# A nanobody against a putative pterin-4-alpha-carbinolamine dehydratase

The target is a putative bacterial pterin-4-alpha-carbinolamine dehydratase, or possibly one domain of it.

Target sequence: MNSDTIAERLRGLAGWSLSGNAIAKEFRFPDFDAAMAFVNAVADIAREEDHHPDLEVGYSRVRVSYTTHSAGGLSERDFASATRVEQLPGR

Starting nanobody, numbered sequentially along the chain: QVQLQESGGGLVQAGGSLRLSCAVSGITFSKNFMYWYRQAPGKQRELVAIITNYGTPLYADSAKGRFTISRDNTKNTVYLQMDNLKPEDTAVYYCNAVRKTDEYWGQGTQVTVSS

Modelled complex:
Amino acid sequence: MNSDTIAERLRGLAGWSLSGNAIAKEFRFPDFDAAMAFVNAVADIAREEDHHPDLEVGYSRVRVSYTTHSAGGLSERDFASATRVEQLPGR
Amino acid sequence: QVQLQESGGGLVQAGGSLRLSCAVSGITFSKNFMYWYRQAPGKQRELVAIITNYGTPLYADSAKGRFTISRDNTKNTVYLQMDNLKPEDTAVYYCNAVRKTDEYWGQGTQVTVSS
């Protein structure tokens, strides 16, 4: 995926940023139960899309990262998955 | 030919309960994430709850502890059980179905909570 397309797709995803060969966003929650409920919904998106993020899970925060290893970087699948994550409740 | 039909709205006293239903046809219901949104007069539409195609529920802060989302894939129906209703819950409630890039909306059902 070329850099112009990446920049365009990122403009449509508030709070997501380029981090190396991945796109990522950190979401915050009032407690660990809320964070884990979010993590489980992200997992369900991954099962549906057959495309899995890297997750960093803290007490009240979750960092979601997408990349496509077979593409050597970003693909449309990364942005499609991020768009689905944005349809979940979360900050 | 896709239809999402909400029902179960109405007038209820504060502290009361209602159960909303959304019957879905024309899509493979079991593969869709199902959402409830609401829109009060003069306000933006807001997310209330979601249930994934695997049955994982998530709630907006305003709904936690009072509302329960559930689904019955044999009846192609999603439910919102609303308990301990407050006047600020007054809104039109919409169901919404999402799968990948496909998204569908119902027409809404009115919920009115009197003090």

All structures and outcomes here are computed by a structural model, so they are plausible but untested by experiment.

## Side chains across the CDRs

Q: Round 1 makes the swap p.Phe33Tyr in the nanobody's CDR1. How does it compare with the start?

A: Predicted binding is sharply reduced. The original Phe33 rests against Asp44 and Ile45 on a target helix, but with tyrosine the model cannot place the nanobody reliably. The added hydroxyl may lack room or a hydrogen-bond partner. The starting nanobody remains the working design.

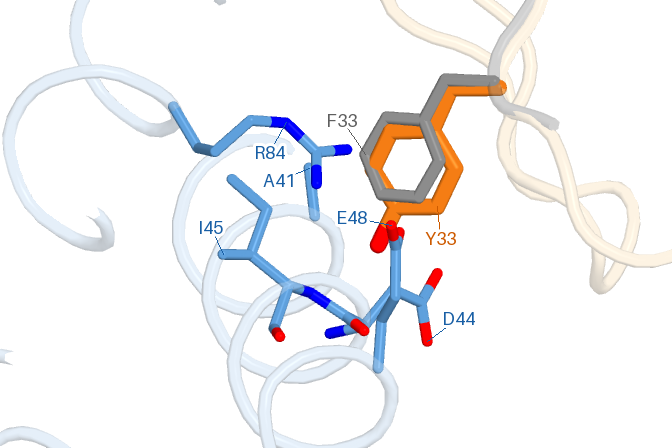
The p.Phe33Tyr variant laid onto the earlier pose near target Asp44 and Ile45, with the old side chain gray, the new one orange and target residues blue. The close-ups each come from a single predicted structure, whose polar contacts are dashed; the discussion ignores those that don't recur across predictions.

Q: What does p.Leu58Asn, in CDR2, do in round 2?

A: The modelled interaction gets much weaker. Leu58 covers a nonpolar target patch made of Ala37, Phe38, Ala41, Leu88 and Pro89, and the asparagine variant has no dependable pose. The amide probably gives up that packing without making a useful polar contact in return. Leucine stays.

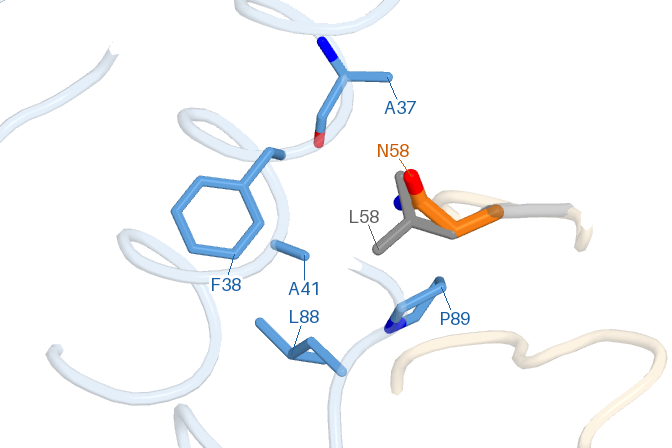
The p.Leu58Asn variant laid onto the earlier pose, with target Ala37, Phe38, Ala41, Leu88 and Pro89.

Q: Round 3 tries p.Arg99Lys in CDR3. What follows?

A: Predicted binding falls steeply. Arg99 only grazes the target's Glu48, yet lysine leaves the complex uncertain despite keeping the charge. So faint a contact does not explain the loss, although arginine's guanidinium group may help shape the loop. The swap is dropped.

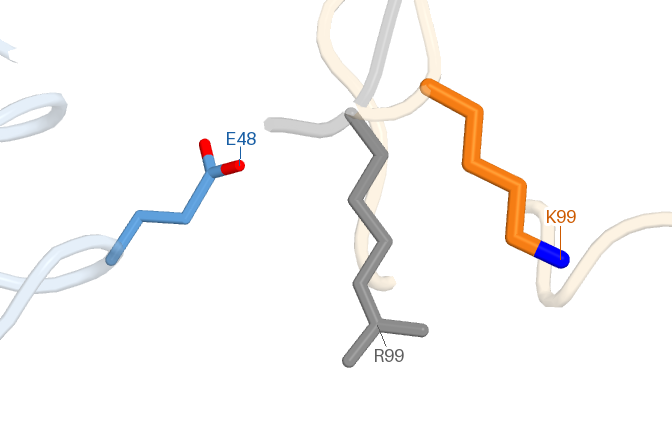
The p.Arg99Lys variant laid onto the earlier pose beside target Glu48.

## CDR1 and the helix opposite

Q: How does the nanobody respond to p.Phe33Asn in round 4?

A: Its modelled interaction becomes far weaker. The phenyl ring's contact with target Asp44 and Ile45 gives way to an unsettled pose. A short, polar amide is likely a poor substitute for a broad nonpolar face against isoleucine, and Phe33 is retained.

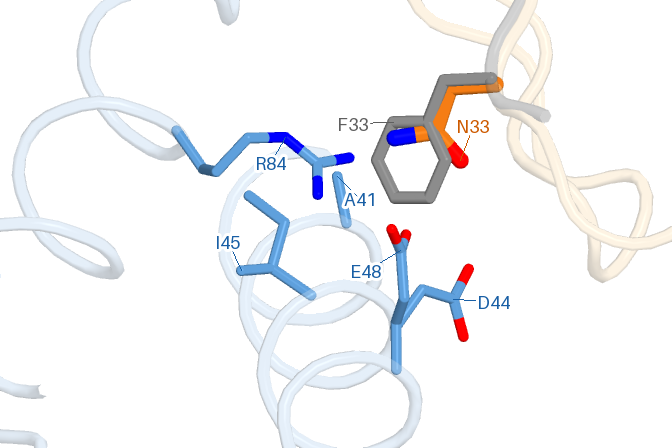
The p.Phe33Asn variant laid onto the earlier pose, facing target Asp44, Ile45 and Glu48.

Q: Round 5 tests p.Phe33Glu. What is the result?

A: Predicted binding is greatly reduced, and no trustworthy arrangement emerges. Besides removing the ring from target Ile45, the swap would put a carboxylate near the target's acidic Asp44. Charge repulsion may compound the lost packing, so the working design is unchanged.

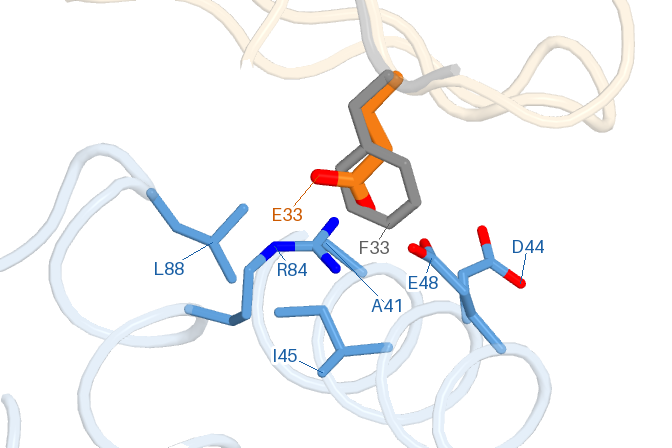
The p.Phe33Glu variant laid onto the earlier pose among target Asp44, Ile45, Glu48 and Arg84.

Q: And p.Phe33Ile, in round 6?

A: The modelled interaction weakens severely, with no secure placement on the target. Isoleucine is hydrophobic, but it is shorter than phenylalanine and branches next to the backbone. Contact with target Asp44 and Ile45 seems to depend on shape as well as nonpolar character. The ring stays.

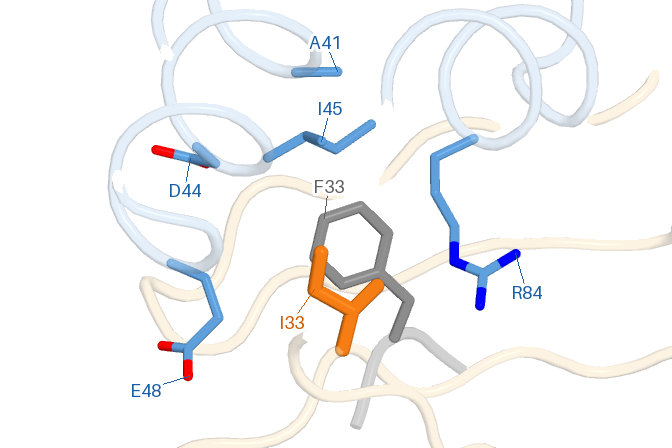
A close-up of p.Phe33Ile with target Ala41, Asp44 and Ile45.

## The CDR2 and CDR3 contact surfaces

Q: Round 7 introduces p.Leu58Ile in CDR2. How does it fare?

A: Predicted binding drops a long way. Leucine fits between the target's helical Ala37, Phe38 and Ala41 and its loop residues Leu88 and Pro89, whereas its isomer yields no convincing complex. Moving the branch toward the backbone may put bulk where the patch cannot take it. Leu58 is kept.

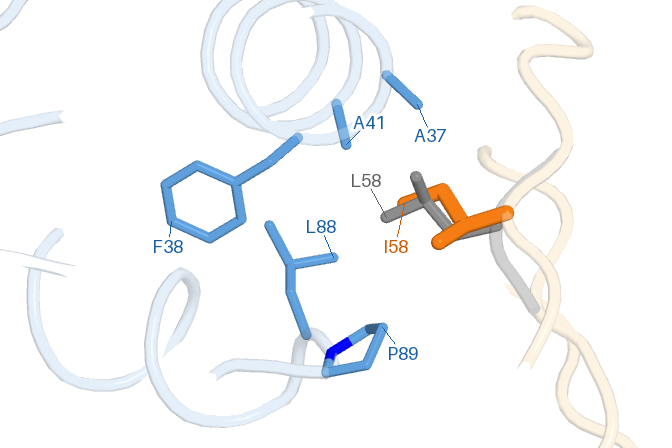
A close-up of p.Leu58Ile with target Ala37, Phe38, Ala41, Leu88 and Pro89.

Q: What happens with p.Val98Thr, in CDR3, in round 8?

A: The modelled interaction gets weaker, though less drastically than in the preceding rounds. Val98 leans on the target's Arg84, and with threonine the pose becomes uncertain. The two side chains have nearly the same shape, which suggests that a methyl suits this contact better than a hydroxyl. Valine remains.

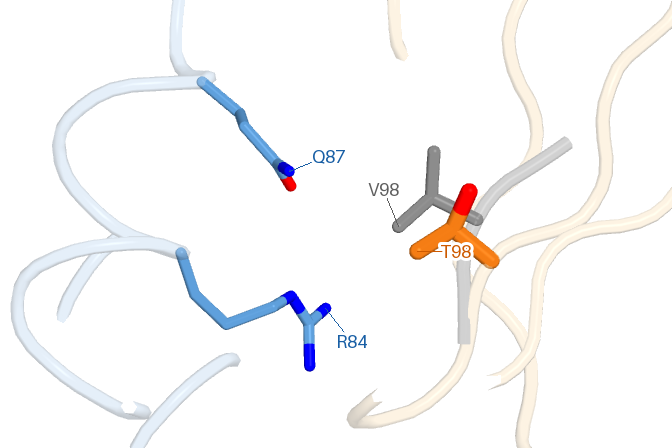
A close-up of p.Val98Thr beside target Arg84 and Gln87.

Q: Round 9 applies p.Thr52Asp to CDR2. What does the model make of it?

A: Predicted binding is heavily reduced. Thr52 sits against target Ala41 and Asp44 and hydrogen-bonds to the latter, while the aspartate variant finds no reliable pose. Replacing a hydroxyl donor with a carboxylate probably turns attraction to Asp44 into repulsion. The swap is discarded.

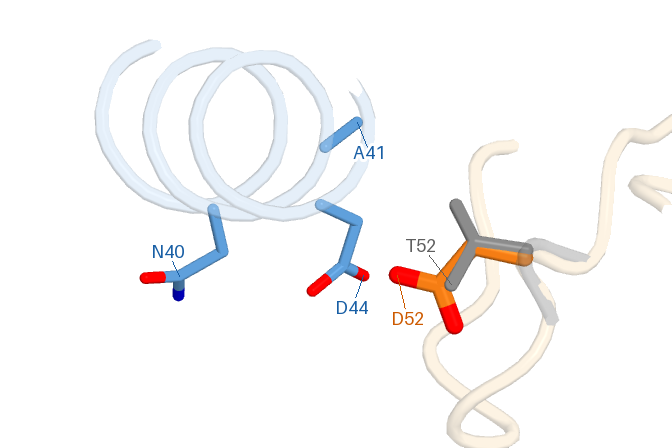
The p.Thr52Asp variant laid onto the earlier pose near target Asn40, Ala41 and Asp44.

Q: What is the effect of p.Tyr54Arg, also in CDR2, in round 10?

A: Predicted binding is improved. Tyr54 lies against the target's Asp44 and Arg47, and arginine keeps that packing while adding a salt bridge to Asp44. It also brings a positive charge close to Arg47, but the bridge apparently outweighs the repulsion. Arg54 enters the working design.

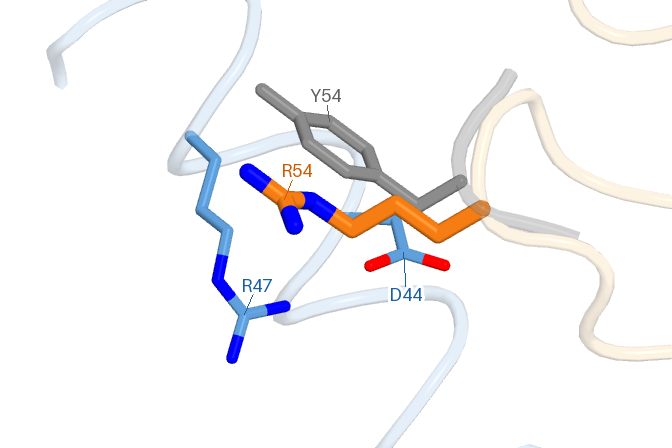
A close-up of p.Tyr54Arg with target Asp44 and Arg47.

Q: Round 11 makes the CDR3 swap p.Glu103Thr. How does it compare with the working design?

A: The modelled interaction gets stronger. Glu103 only brushes the target's Gln87, and Thr103 has no consistent contact with the target, so the contacts leave the gain unexplained. Shedding a negative charge could help against a partly acidic surface. Thr103 is carried forward.

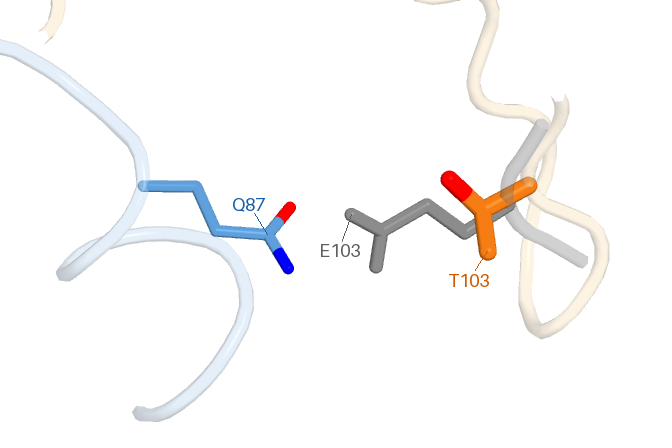
A close-up of p.Glu103Thr near target Gln87.

Q: What comes of p.Thr56Asn, in CDR2, in round 12?

A: Predicted binding improves. Thr56 hydrogen-bonds to target Asp44 in the starting complex, but in the working design it merely skims Ala37, Asn40, Ala41 and Asp44. Asparagine restores the bond, perhaps because its amide reaches a little farther. The nanobody's Ile50 and Leu58 also gain packing on target Leu88, suggesting a closer fit along CDR2. Asn56 is adopted.

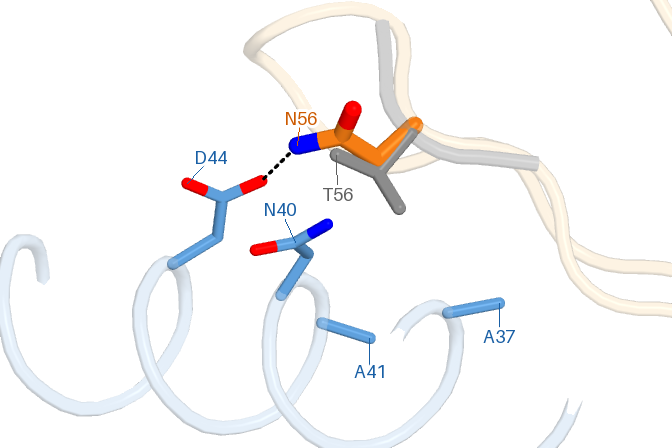
A close-up of p.Thr56Asn with target Ala37, Asn40, Ala41 and Asp44.

Q: Round 13 turns to CDR3 with p.Arg99Val. What happens?

A: The modelled interaction gets much weaker. Arg99 lightly touches target Glu48 and Arg84, and valine makes no lasting contact. Elsewhere in the nanobody, Lys100 loses both its packing and its backbone hydrogen bond to target Glu48, and Tyr35 leaves target Gln87, although Asn56 gains contact with target Asn40. Together with the lysine result, this suggests that arginine holds neighbouring residues in position. Arg99 stays.

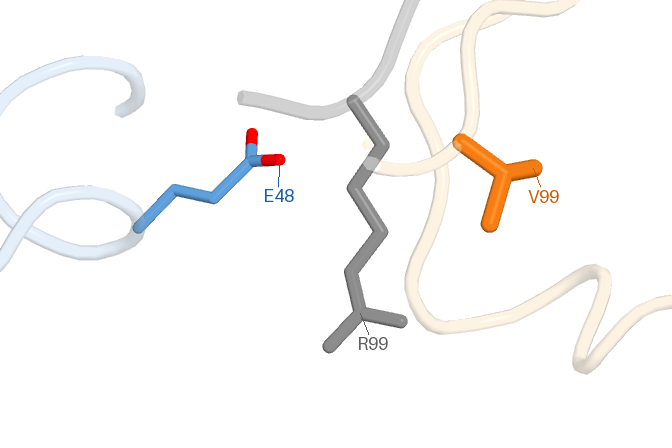
A close-up of p.Arg99Val beside target Glu48.

## The CDR1 and CDR2 face

Q: Round 14 repeats p.Phe33Tyr, now with Arg54, Asn56 and Thr103 present. What is the outcome?

A: Predicted binding is again sharply reduced. Phenylalanine still rests on target Asp44 and Ile45, and tyrosine still leaves the pose unresolved. The hydroxyl appears to be a local problem that the other swaps do not offset. Phe33 is kept.

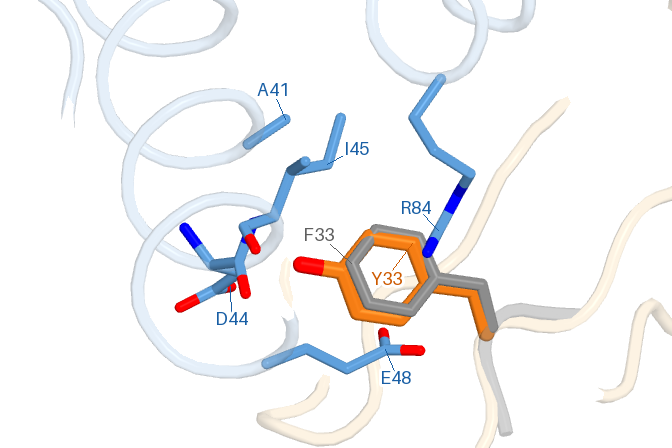
The p.Phe33Tyr variant laid onto the earlier pose, with target Ala41, Asp44 and Ile45.

Q: How does p.Asn56Lys, in CDR2, perform in round 15?

A: The modelled interaction is far weaker. Asn56 hydrogen-bonds to the target's Asp44, and with lysine the nanobody has no well-defined position. Lysine could in principle pair with aspartate, but it may be too long here or too near the nanobody's positive Arg54. Asparagine remains.

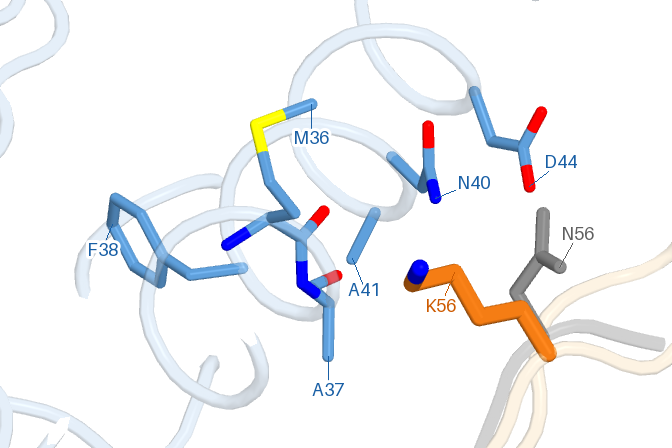
The p.Asn56Lys variant laid onto the earlier pose near target Ala37, Asn40, Ala41 and Asp44.

Q: Round 16 places p.Phe33Leu in CDR1. What does it do?

A: It brings a large fall in predicted binding, and the model cannot settle on a complex. Leucine is nonpolar and branches farther out than isoleucine, yet it also fails to replace the ring against target Asp44 and Ile45. Every variant here is consistent with a need for a flat, unsubstituted phenyl face, which the working design retains.

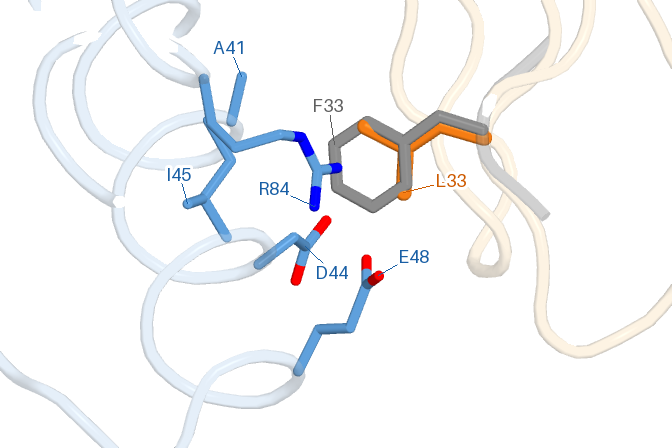
The p.Phe33Leu variant laid onto the earlier pose, opposite target Asp44 and Ile45.

Q: What follows from p.Ile50Val, in CDR2, in round 17?

A: The modelled interaction gets stronger. Ile50 contacts the target's Leu88 and Pro89, while valine, shorter by one carbon, keeps only Pro89. Losing a contact does not itself explain the gain, but less bulk may let the target loop settle more comfortably. Val50 joins the working design.

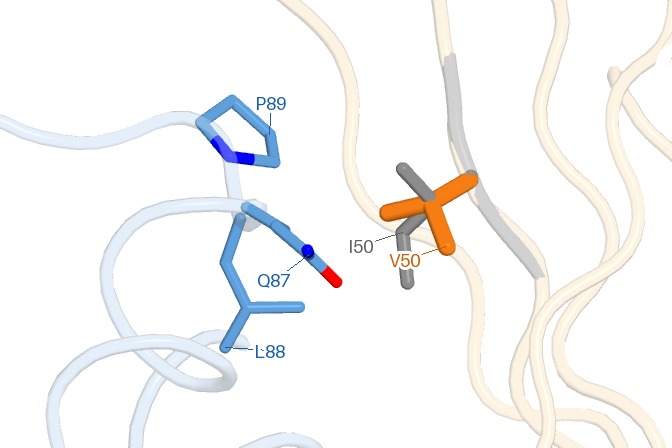
A close-up of p.Ile50Val with target Gln87, Leu88 and Pro89.

Q: Round 18 tries p.Leu58Ser in CDR2. How does it compare?

A: Predicted binding is essentially unchanged. Of leucine's packing on target Ala37, Phe38, Ala41, Leu88 and Pro89, serine keeps only Pro89. However, it hydrogen-bonds to the backbone of Ala37, and the nanobody's Asn56 gains packing on target Asn40. These contacts plausibly balance the loss. Asparagine and isoleucine were tried in the starting design, so the different surroundings may also contribute to serine's tolerance. Leu58 stays.

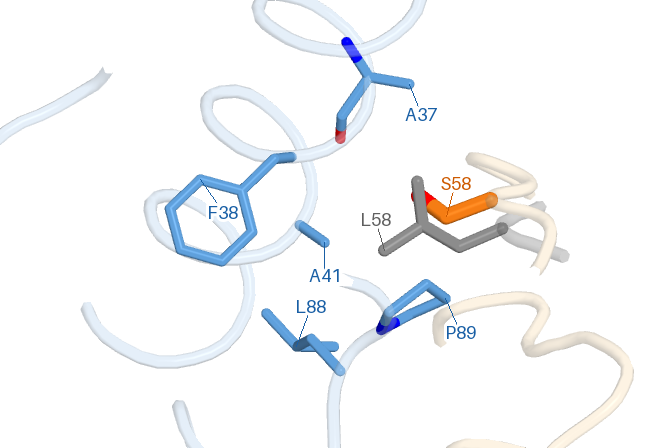
A close-up of p.Leu58Ser with target Ala37, Phe38, Ala41, Leu88 and Pro89.

## The whole interface

The best design overall comes from round 17 and carries p.Ile50Val/p.Tyr54Arg/p.Thr56Asn/p.Glu103Thr. Its predicted binding is greatly improved over the start, and its interface is modelled with confidence.

Final nanobody: QVQLQESGGGLVQAGGSLRLSCAVSGITFSKNFMYWYRQAPGKQRELVAVITNRGNPLYADSAKGRFTISRDNTKNTVYLQMDNLKPEDTAVYYCNAVRKTDTYWGQGTQVTVSS

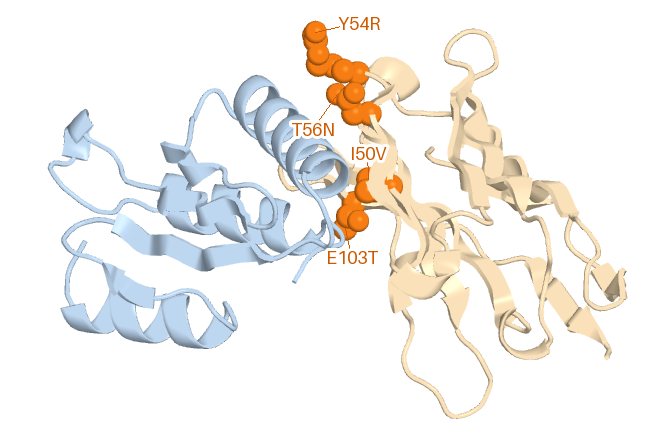
The whole final complex, with the target pale blue, the nanobody pale orange and side chains that differ from the start shown as orange spheres.

## What this target wants from a binder

The predictions favor surrounding the target's Asp44 with complementary groups from CDR2: a hydroxyl from Thr52, a positive charge from Arg54 and a compact amide from Asn56. Beside them, the nanobody needs the phenyl ring of Phe33 against target Asp44 and Ile45.

Around the target's Leu88 and Pro89, the predictions favor well-fitted nonpolar side chains. Framework Leu47 contacts both, a small Val50 meets Pro89, and Leu58 extends across to target Ala37, Phe38 and Ala41. Serine is a comparable option at 58 in the final design, where it bonds to the target backbone.

In CDR3, the models prefer nonpolar Val98 against target Arg84, arginine at 99, and neutral threonine over glutamate at 103. Arg99 appears to support Lys100's backbone bond to target Glu48 and Tyr35's contact with target Gln87.

The predictions argue against acidic side chains facing Asp44, lysine at 56, asparagine or isoleucine at 58, and every tested replacement of Phe33, Val98 or Arg99. Chemical similarity is a poor guide on this surface, where an added hydroxyl or a shifted branch can sharply reduce predicted binding.